# Editing a minibinder against a MerR regulator

A lone tyrosine sits on a strand in an arginine-rich patch of the target, a DNA-binding transcriptional regulator of the MerR family. A 69-residue minibinder was modelled against this patch and then edited. All structures and changes in binding described here were computed, not measured.

Target sequence: MTTGERPHAQDRQDRSASGTHLLSIGQLARQTGESIKAIRYWTDRGLLTCTRRPSGYRTYPVMSGSQVRFIRSAQAAGFSLDAVQQVLAIRQAGEQPCEHVKAELEAHLSAVRAQIAHLQALEVQVQARLAWAHQHPDPPCNGAGCVYLDVPQGA

Starting binder: SEAARAYKATAVVFKAVDPEGIRVYSKYKRLVAAGKGDSAEGRRVKKISDELQDLLDDLLNELEILAEQ

A model of the two together, with the target as the first chain:
Amino acid sequence: MTTGERPHAQDRQDRSASGTHLLSIGQLARQTGESIKAIRYWTDRGLLTCTRRPSGYRTYPVMSGSQVRFIRSAQAAGFSLDAVQQVLAIRQAGEQPCEHVKAELEAHLSAVRAQIAHLQALEVQVQARLAWAHQHPDPPCNGAGCVYLDVPQGA
Amino acid sequence: SEAARAYKATAVVFKAVDPEGIRVYSKYKRLVAAGKGDSAEGRRVKKISDELQDLLDDLLNELEILAEQ
């Protein structure tokens, strides 16, 4: 496991990473319970920052673990990766993202409530179609589709 | 042990790939420095470099797991 060139000795040590402030991609993945593929994906998307050594080897600061946990928490709360990226950018600019996060949570809650209302309206329509179907067994087929799907309301 | 044999086999592959990963990444950096990072050659070399670095990351992760056993 050598290149035969002296300029890469430090890079090889960084690939093997010891108890310093730097983690390999595998060490970060294991510490956070993530796959290497997830860590790589978030790095490529700009959600995690790595330093590349002259060899091309990825290293991560030890505090990257907290960023990974933040990404998972935000995804569990329904944030898009773009929203997560905006929050991380605000934090890196030295600003407090709390108002932005609050606004995102309120928008998400509003969207969830709209979906609930939509599903409740759909439930009512399905119930009406089933009630009609139970009162009209063996209806004539019209060839264009199923009459149970075209059922008028209230009859 | 099986872990020791797996480690040695994985290390052989790592040793074979690592110099190529370094060489291709260095080539990509030179292309970027020459303003050719977004050229057809630059994009092609970057793709190969990323694939080699992904493979090296996976091999190193396996070595680290095996070393802890």

Initially, the binder's first helix placed I22, Y25 and K29 around the target's P54–S55 loop. On its second helix, L60 touched the tyrosine, target Y57, while D54, D57, D58 and E64 formed salt bridges with target arginines.

Each candidate was made from, and compared with, the best design so far, called the parent. Residues belong to the binder unless marked as the target's.

## 1. D57E + I65K

Predicted binding under D57E + I65K was preserved. On helix 2, the longer E57 kept the aspartate's contacts with target I25 and R58 and added a salt bridge to target R40. K65 lost the isoleucine's packing against target R30. A gain and a loss may have cancelled, and the starting design remained the parent.

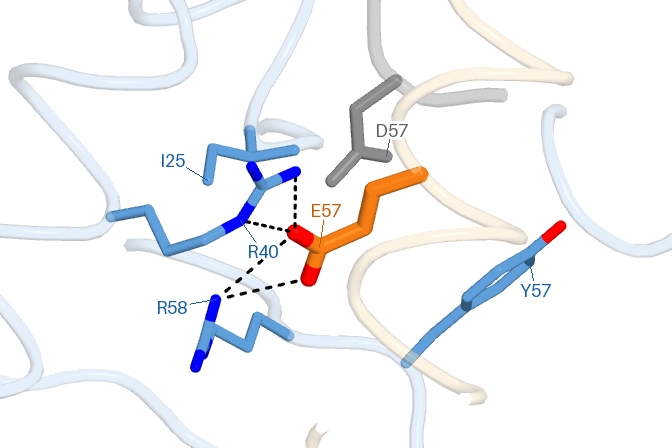
D57E beside target I25, R40, Y57 and R58, with the old side chain gray, the new one orange and target residues blue. Throughout, dashed lines are the polar contacts of just the one model drawn; the text goes by what most predictions agree on, which may be fewer bonds.

## 2. I22V + D57E

The bottom line on I22V + D57E was improved predicted binding. The pose shifted, and E57 again bridged target R40 and R58. On helix 1, the smaller V22 stayed against target S55 but left target H8. Glutamate's reach plausibly helped, although neither edit was tested alone. Both were carried forward.

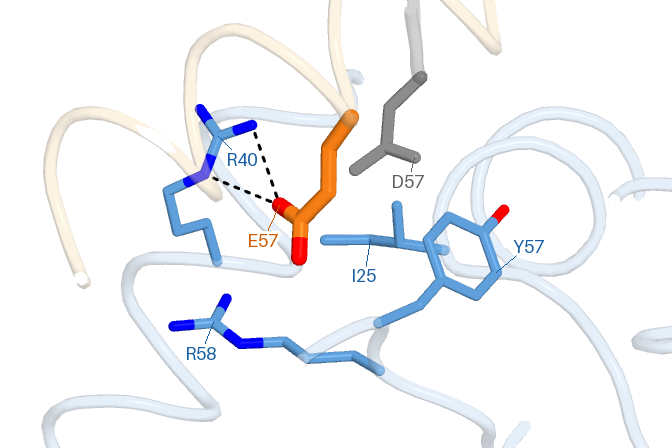
D57E with target I25, R40, Y57 and R58.

## 3. A11V + E64G

In the model, A11V + E64G performed far worse than the parent, with no reliable bound pose. A11, on helix 1, had made no lasting contact, whereas E64 had touched target R12 and paired with target R30. Glycine removes that charge and tends to loosen helices, making it the likelier cause.

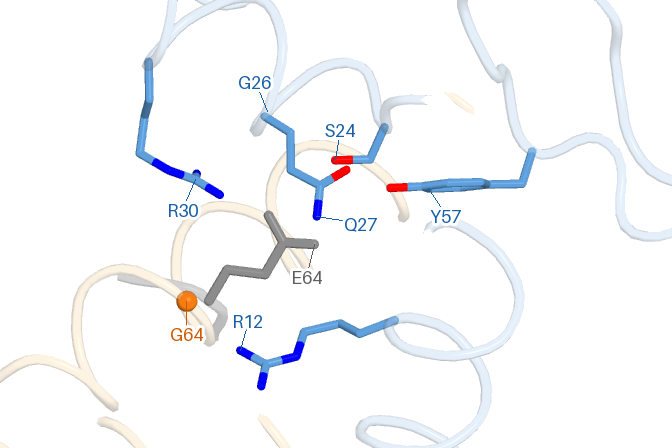
E64G overlaid on the parent's pose, near target R12, S24, Q27 and R30.

## 4. A4S + D58R

A4S + D58R was predicted to enhance affinity and became the parent. Neither new side chain held a steady contact, and the salt bridge from D58 to target R40 disappeared.

The binder shifted, however. F14 met target Y57, D18 hydrogen-bonded to target S55, and V22 reached target P54. Meanwhile Y25 left target R52 and P54, and Q53 lost its hydrogen bond to the backbone of target S55. The new seating may explain the gain, but which edit caused it is unclear.

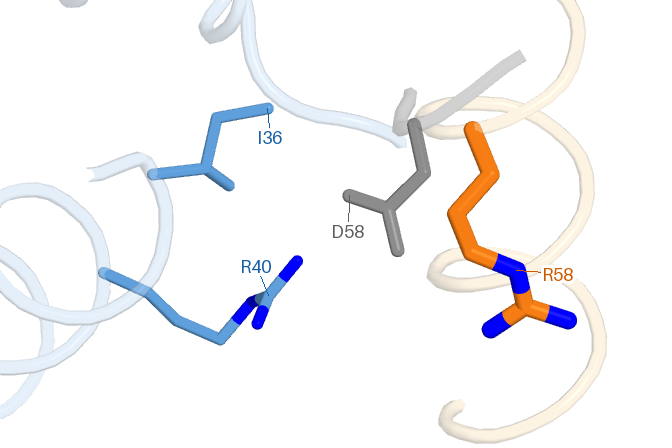
D58R beside target I36 and R40.

## 5. Y25S + D54K

According to the structural model, Y25S + D54K sharply decreased binding, and no convincing complex emerged. Y25 had rested against target S55 and G56, a surface that serine is probably too small to cover. D54 had paired with target R40, where lysine would bring like charges together.

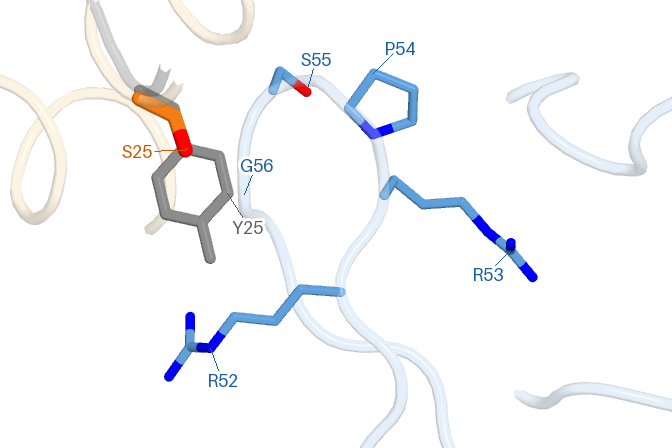
Y25S overlaid on the parent's pose, along target R52 through G56.

## 6. E57A + E64P

Predicted binding under E57A + E64P was severely impaired, leaving the binder's placement uncertain. Alanine cannot reproduce E57's salt bridges to target R40 and R58, or its hydrogen bond to the latter's backbone. Proline removed the carboxylate that had engaged target S24 and R30, and may also have distorted helix 2.

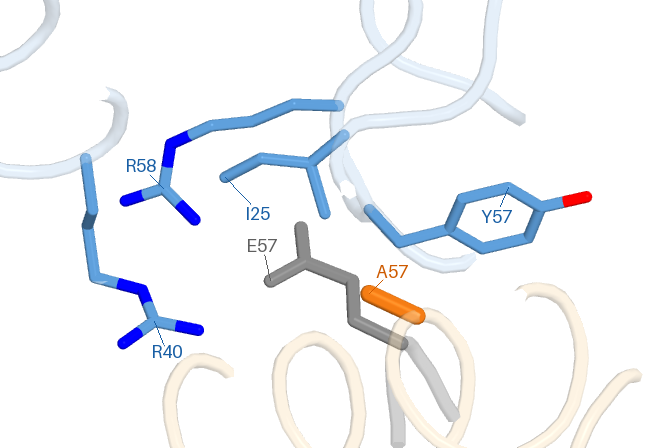
E57A overlaid on the parent's pose, with target I25, R40, Y57 and R58.

## 7. V22A + N61D + E68A

For V22A + N61D + E68A, the computed verdict was poorer binding. A22 still touched target P54 and S55, and position 68 stayed out of contact. On helix 2, D61 replaced a hydrogen bond to target R30 with a salt bridge, while E64 lost its hydrogen bond to target S24. An added charge pair did not guarantee a better interface.

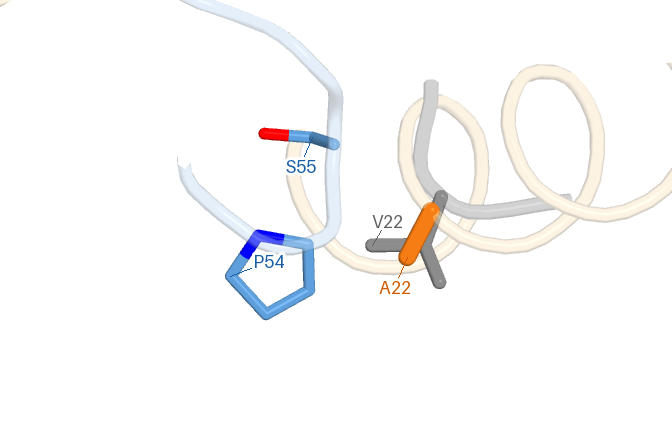
V22A beside target P54 and S55.

## 8. D50S + R58D + E68A

The D50S + R58D + E68A candidate outperformed the parent in the prediction, and all its edits were kept. Restoring D58 recovered the salt bridge to target R40. Nearby, D54 gained packing and a backbone hydrogen bond with that arginine, plus a salt bridge to target R58.

Positions 50 and 68 made no steady contact before or after. The restored acid is therefore an appealing explanation, though it was not isolated, and candidate 4 had improved while losing it.

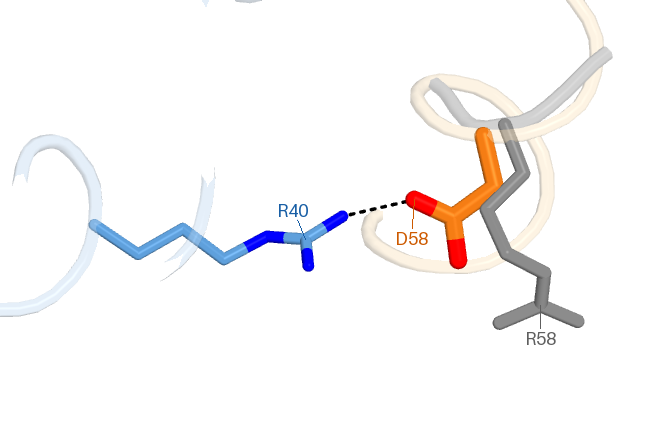
R58D beside target R40.

## 9. F14I + D58L

F14I + D58L was predicted to lower affinity greatly, and it gave no dependable pose. Isoleucine replaced the ring that had lain against target Y57, while leucine offered no charge to pair with target R40. Since an earlier parent had managed without D58, the missing salt bridge may not be the whole explanation.

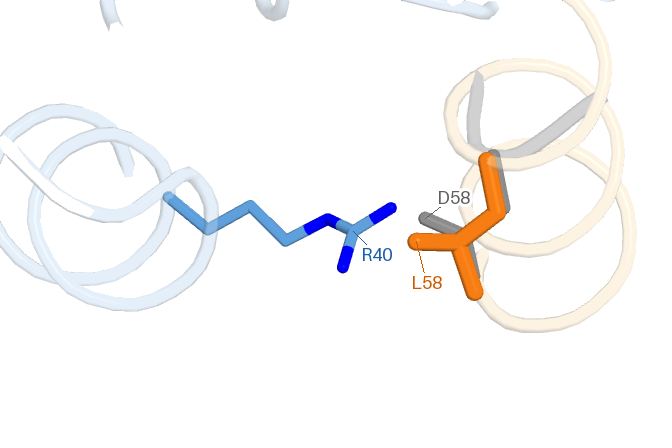
D58L overlaid on the parent's pose, next to target R40.

## 10. V22N + E57G + E64Q

Modelling indicated that V22N + E57G + E64Q greatly decreased binding, with no trustworthy arrangement of the complex. Asparagine put a polar group where valine had met target P54 and S55. Glycine erased the side chain spanning target R40 and R58. Glutamine can still form hydrogen bonds, but lacks the charge for E64's salt bridge to target R30.

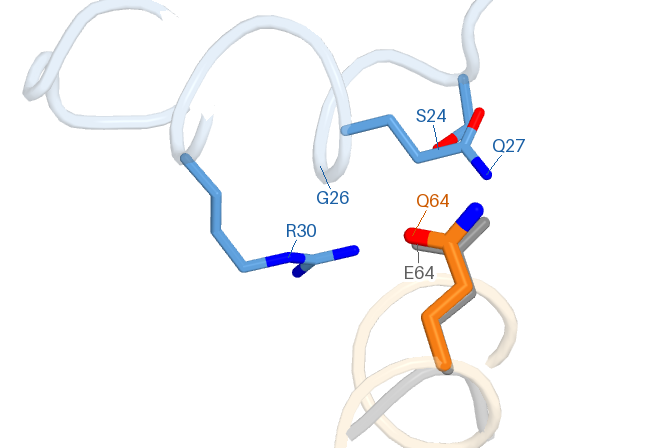
E64Q overlaid on the parent's pose, with target S24, G26, Q27 and R30.

## 11. F14V + L56F

Modelled binding under F14V + L56F was badly impaired. Both original residues had leaned on target Y57, from different helices. V14 touched target M1 instead, while the bulkier F56 kept the tyrosine contact and also met target T3. L60 lost its contact with target Y57, suggesting that the fit around the ring had been disturbed.

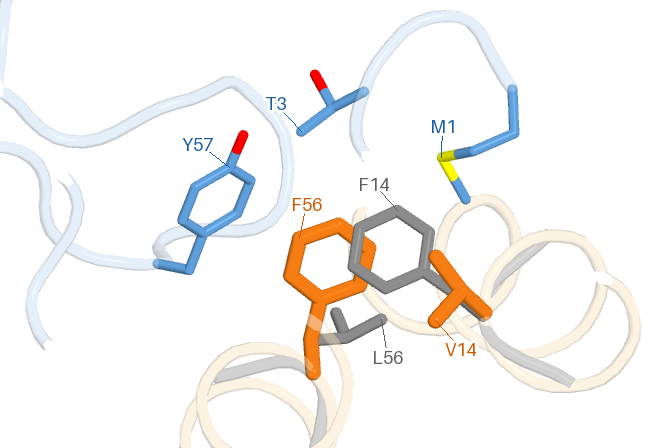
L56F and F14V with target M1, T3 and Y57, the parent overlaid on the new pose.

## 12. G21L + Q53E + E64P

The prediction for G21L + Q53E + E64P came down to much poorer binding, without a credible pose. Leucine added bulk where G21 had only grazed target S55. Q53 had hydrogen-bonded to target R52 and lain against target G56 and Y57. Proline again removed E64's interactions, so the effects of the other edits cannot be separated out.

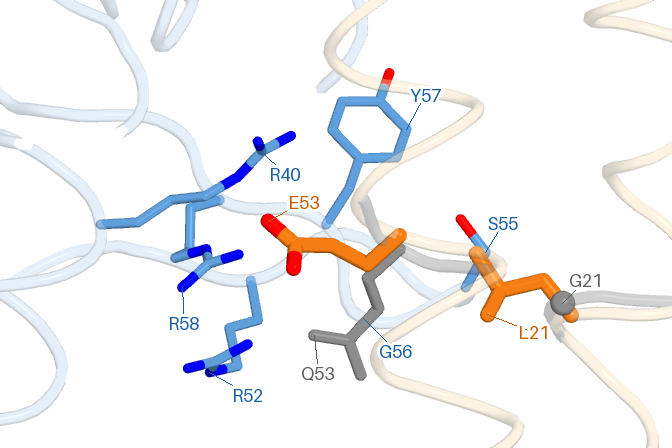
Q53E and G21L overlaid on the parent's pose, near target R52, S55, G56 and Y57.

## 13. F14Y + Y25L + Q53E

F14Y + Y25L + Q53E fared far worse than the parent in the model and could not be placed reliably. The edits added a hydroxyl near target Y57, removed the ring against target S55 and G56, and put an acid near target R52. That last change looks attractive on paper, but any benefit was apparently outweighed.

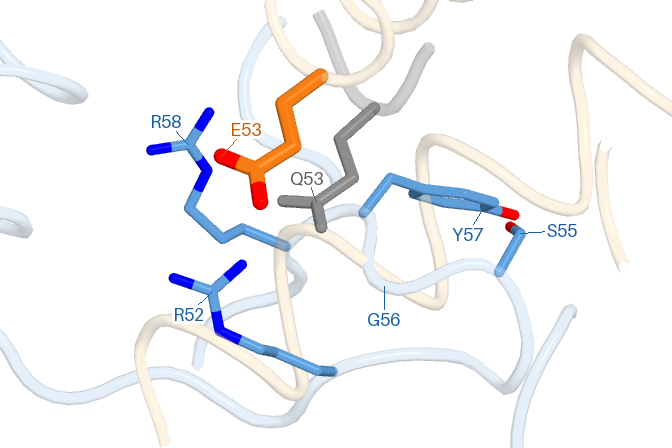
Q53E overlaid on the parent's pose, with target R52, G56 and Y57.

## 14. L56G + E64K

L56G + E64K was computed to be strongly affinity-lowering, and its pose was unresolved. Glycine took away the leucine's packing against target Y57 and may have weakened helix 2. Lysine reversed the charge facing target R30, probably turning attraction into repulsion.

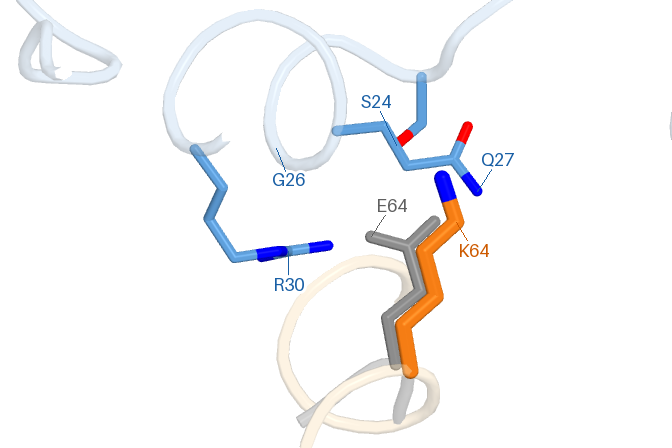
E64K overlaid on the parent's pose, beside target S24, G26, Q27 and R30.

## 15. F14Y + D54K + E57L

According to the model, F14Y + D54K + E57L decreased binding steeply, yielding no well-defined complex. D54 and E57 had each paired with target R40 and R58. A positive lysine and a nonpolar leucine are poor partners for those arginines, although the new hydroxyl near target Y57 could also have contributed.

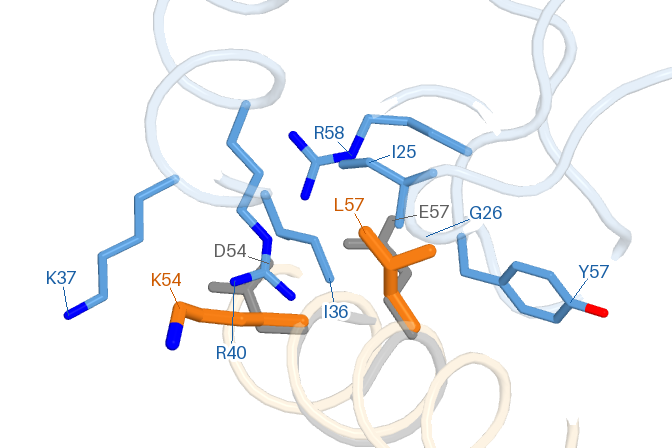
E57L and D54K overlaid on the parent's pose, near target I25, R40, Y57 and R58.

## 16. A6E + V22I + A68E

Expected binding under A6E + V22I + A68E was heavily impaired. Positions 6 and 68 remained without stable contacts, and I22 touched target S55 but no longer target P54. The pose shifted, and hydrogen bonds were lost from D18 to target S55, Q53 to target R52, and E57 to the backbone of target R58. The larger isoleucine may have displaced the binder, though the added charges cannot be excluded.

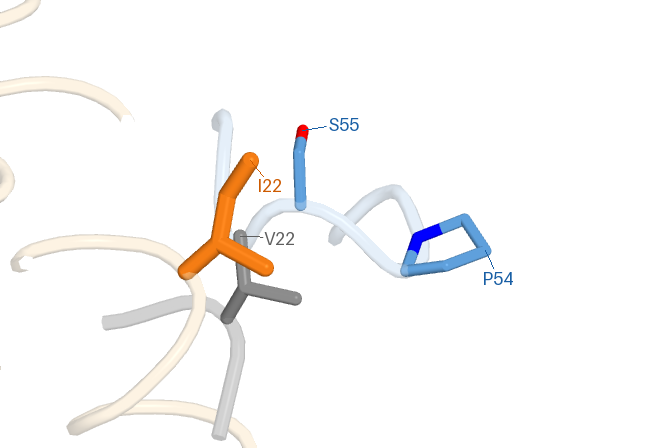
V22I beside target P54 and S55.

## 17. L56V + D58E

The bottom line on L56V + D58E was much poorer predicted binding. V56 still touched target Y57, and E58 still paired with target R40, but F14 lost its contact with the tyrosine. Even conservative edits may unsettle a neighbor, though the contacts only partly explain so large a drop.

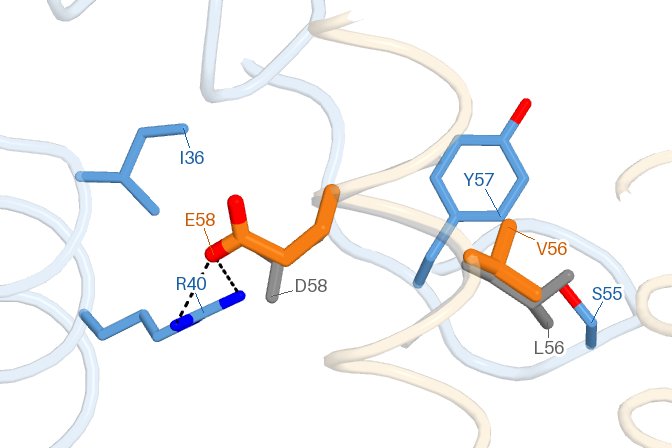
L56V and D58E with target I36, R40, S55 and Y57.

## What this target wants from a binder

Candidate 8 was the best design, with a confidently modelled interface and far better predicted binding than the start. It carried A4S + I22V + D50S + D57E + E68A, with position 58 back at its original aspartate.

Final binder: SEASRAYKATAVVFKAVDPEGVRVYSKYKRLVAAGKGDSAEGRRVKKISSELQDLLEDLLNELEILAAQ

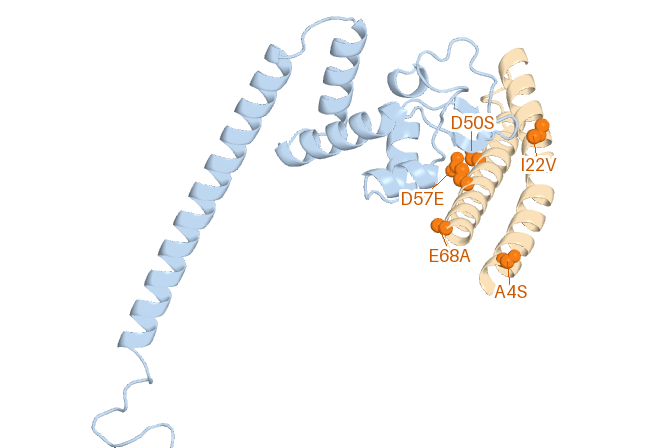
The final complex, with the target pale blue, the binder pale orange and side chains that differ from the start as orange spheres.

The predictions favor an acidic face on helix 2. That means aspartate at 54 and glutamate at 57 for target R40 and R58, and glutamate at 64 for target S24 and R30. Aspartate at 58 fits beside target R40, though it was not indispensable. Neutral Q53 and N61 supplied hydrogen bonds to target R52 and R30, respectively, and no candidate that made either acidic improved.

They also favor a close hydrophobic fit around target Y57, built from F14, L56 and L60. Along the target's P54–G56 stretch, the preferred arrangement has a hydrogen-bonding D18, a compact V22 and an aromatic Y25.

Because edits always came in groups, these preferences are inferences. With that limit, the predictions argue against removing or reversing the charges at 54, 57 and 64, putting glycine or proline into helix 2, and resizing the side chains that meet the target's tyrosine and its neighboring loop.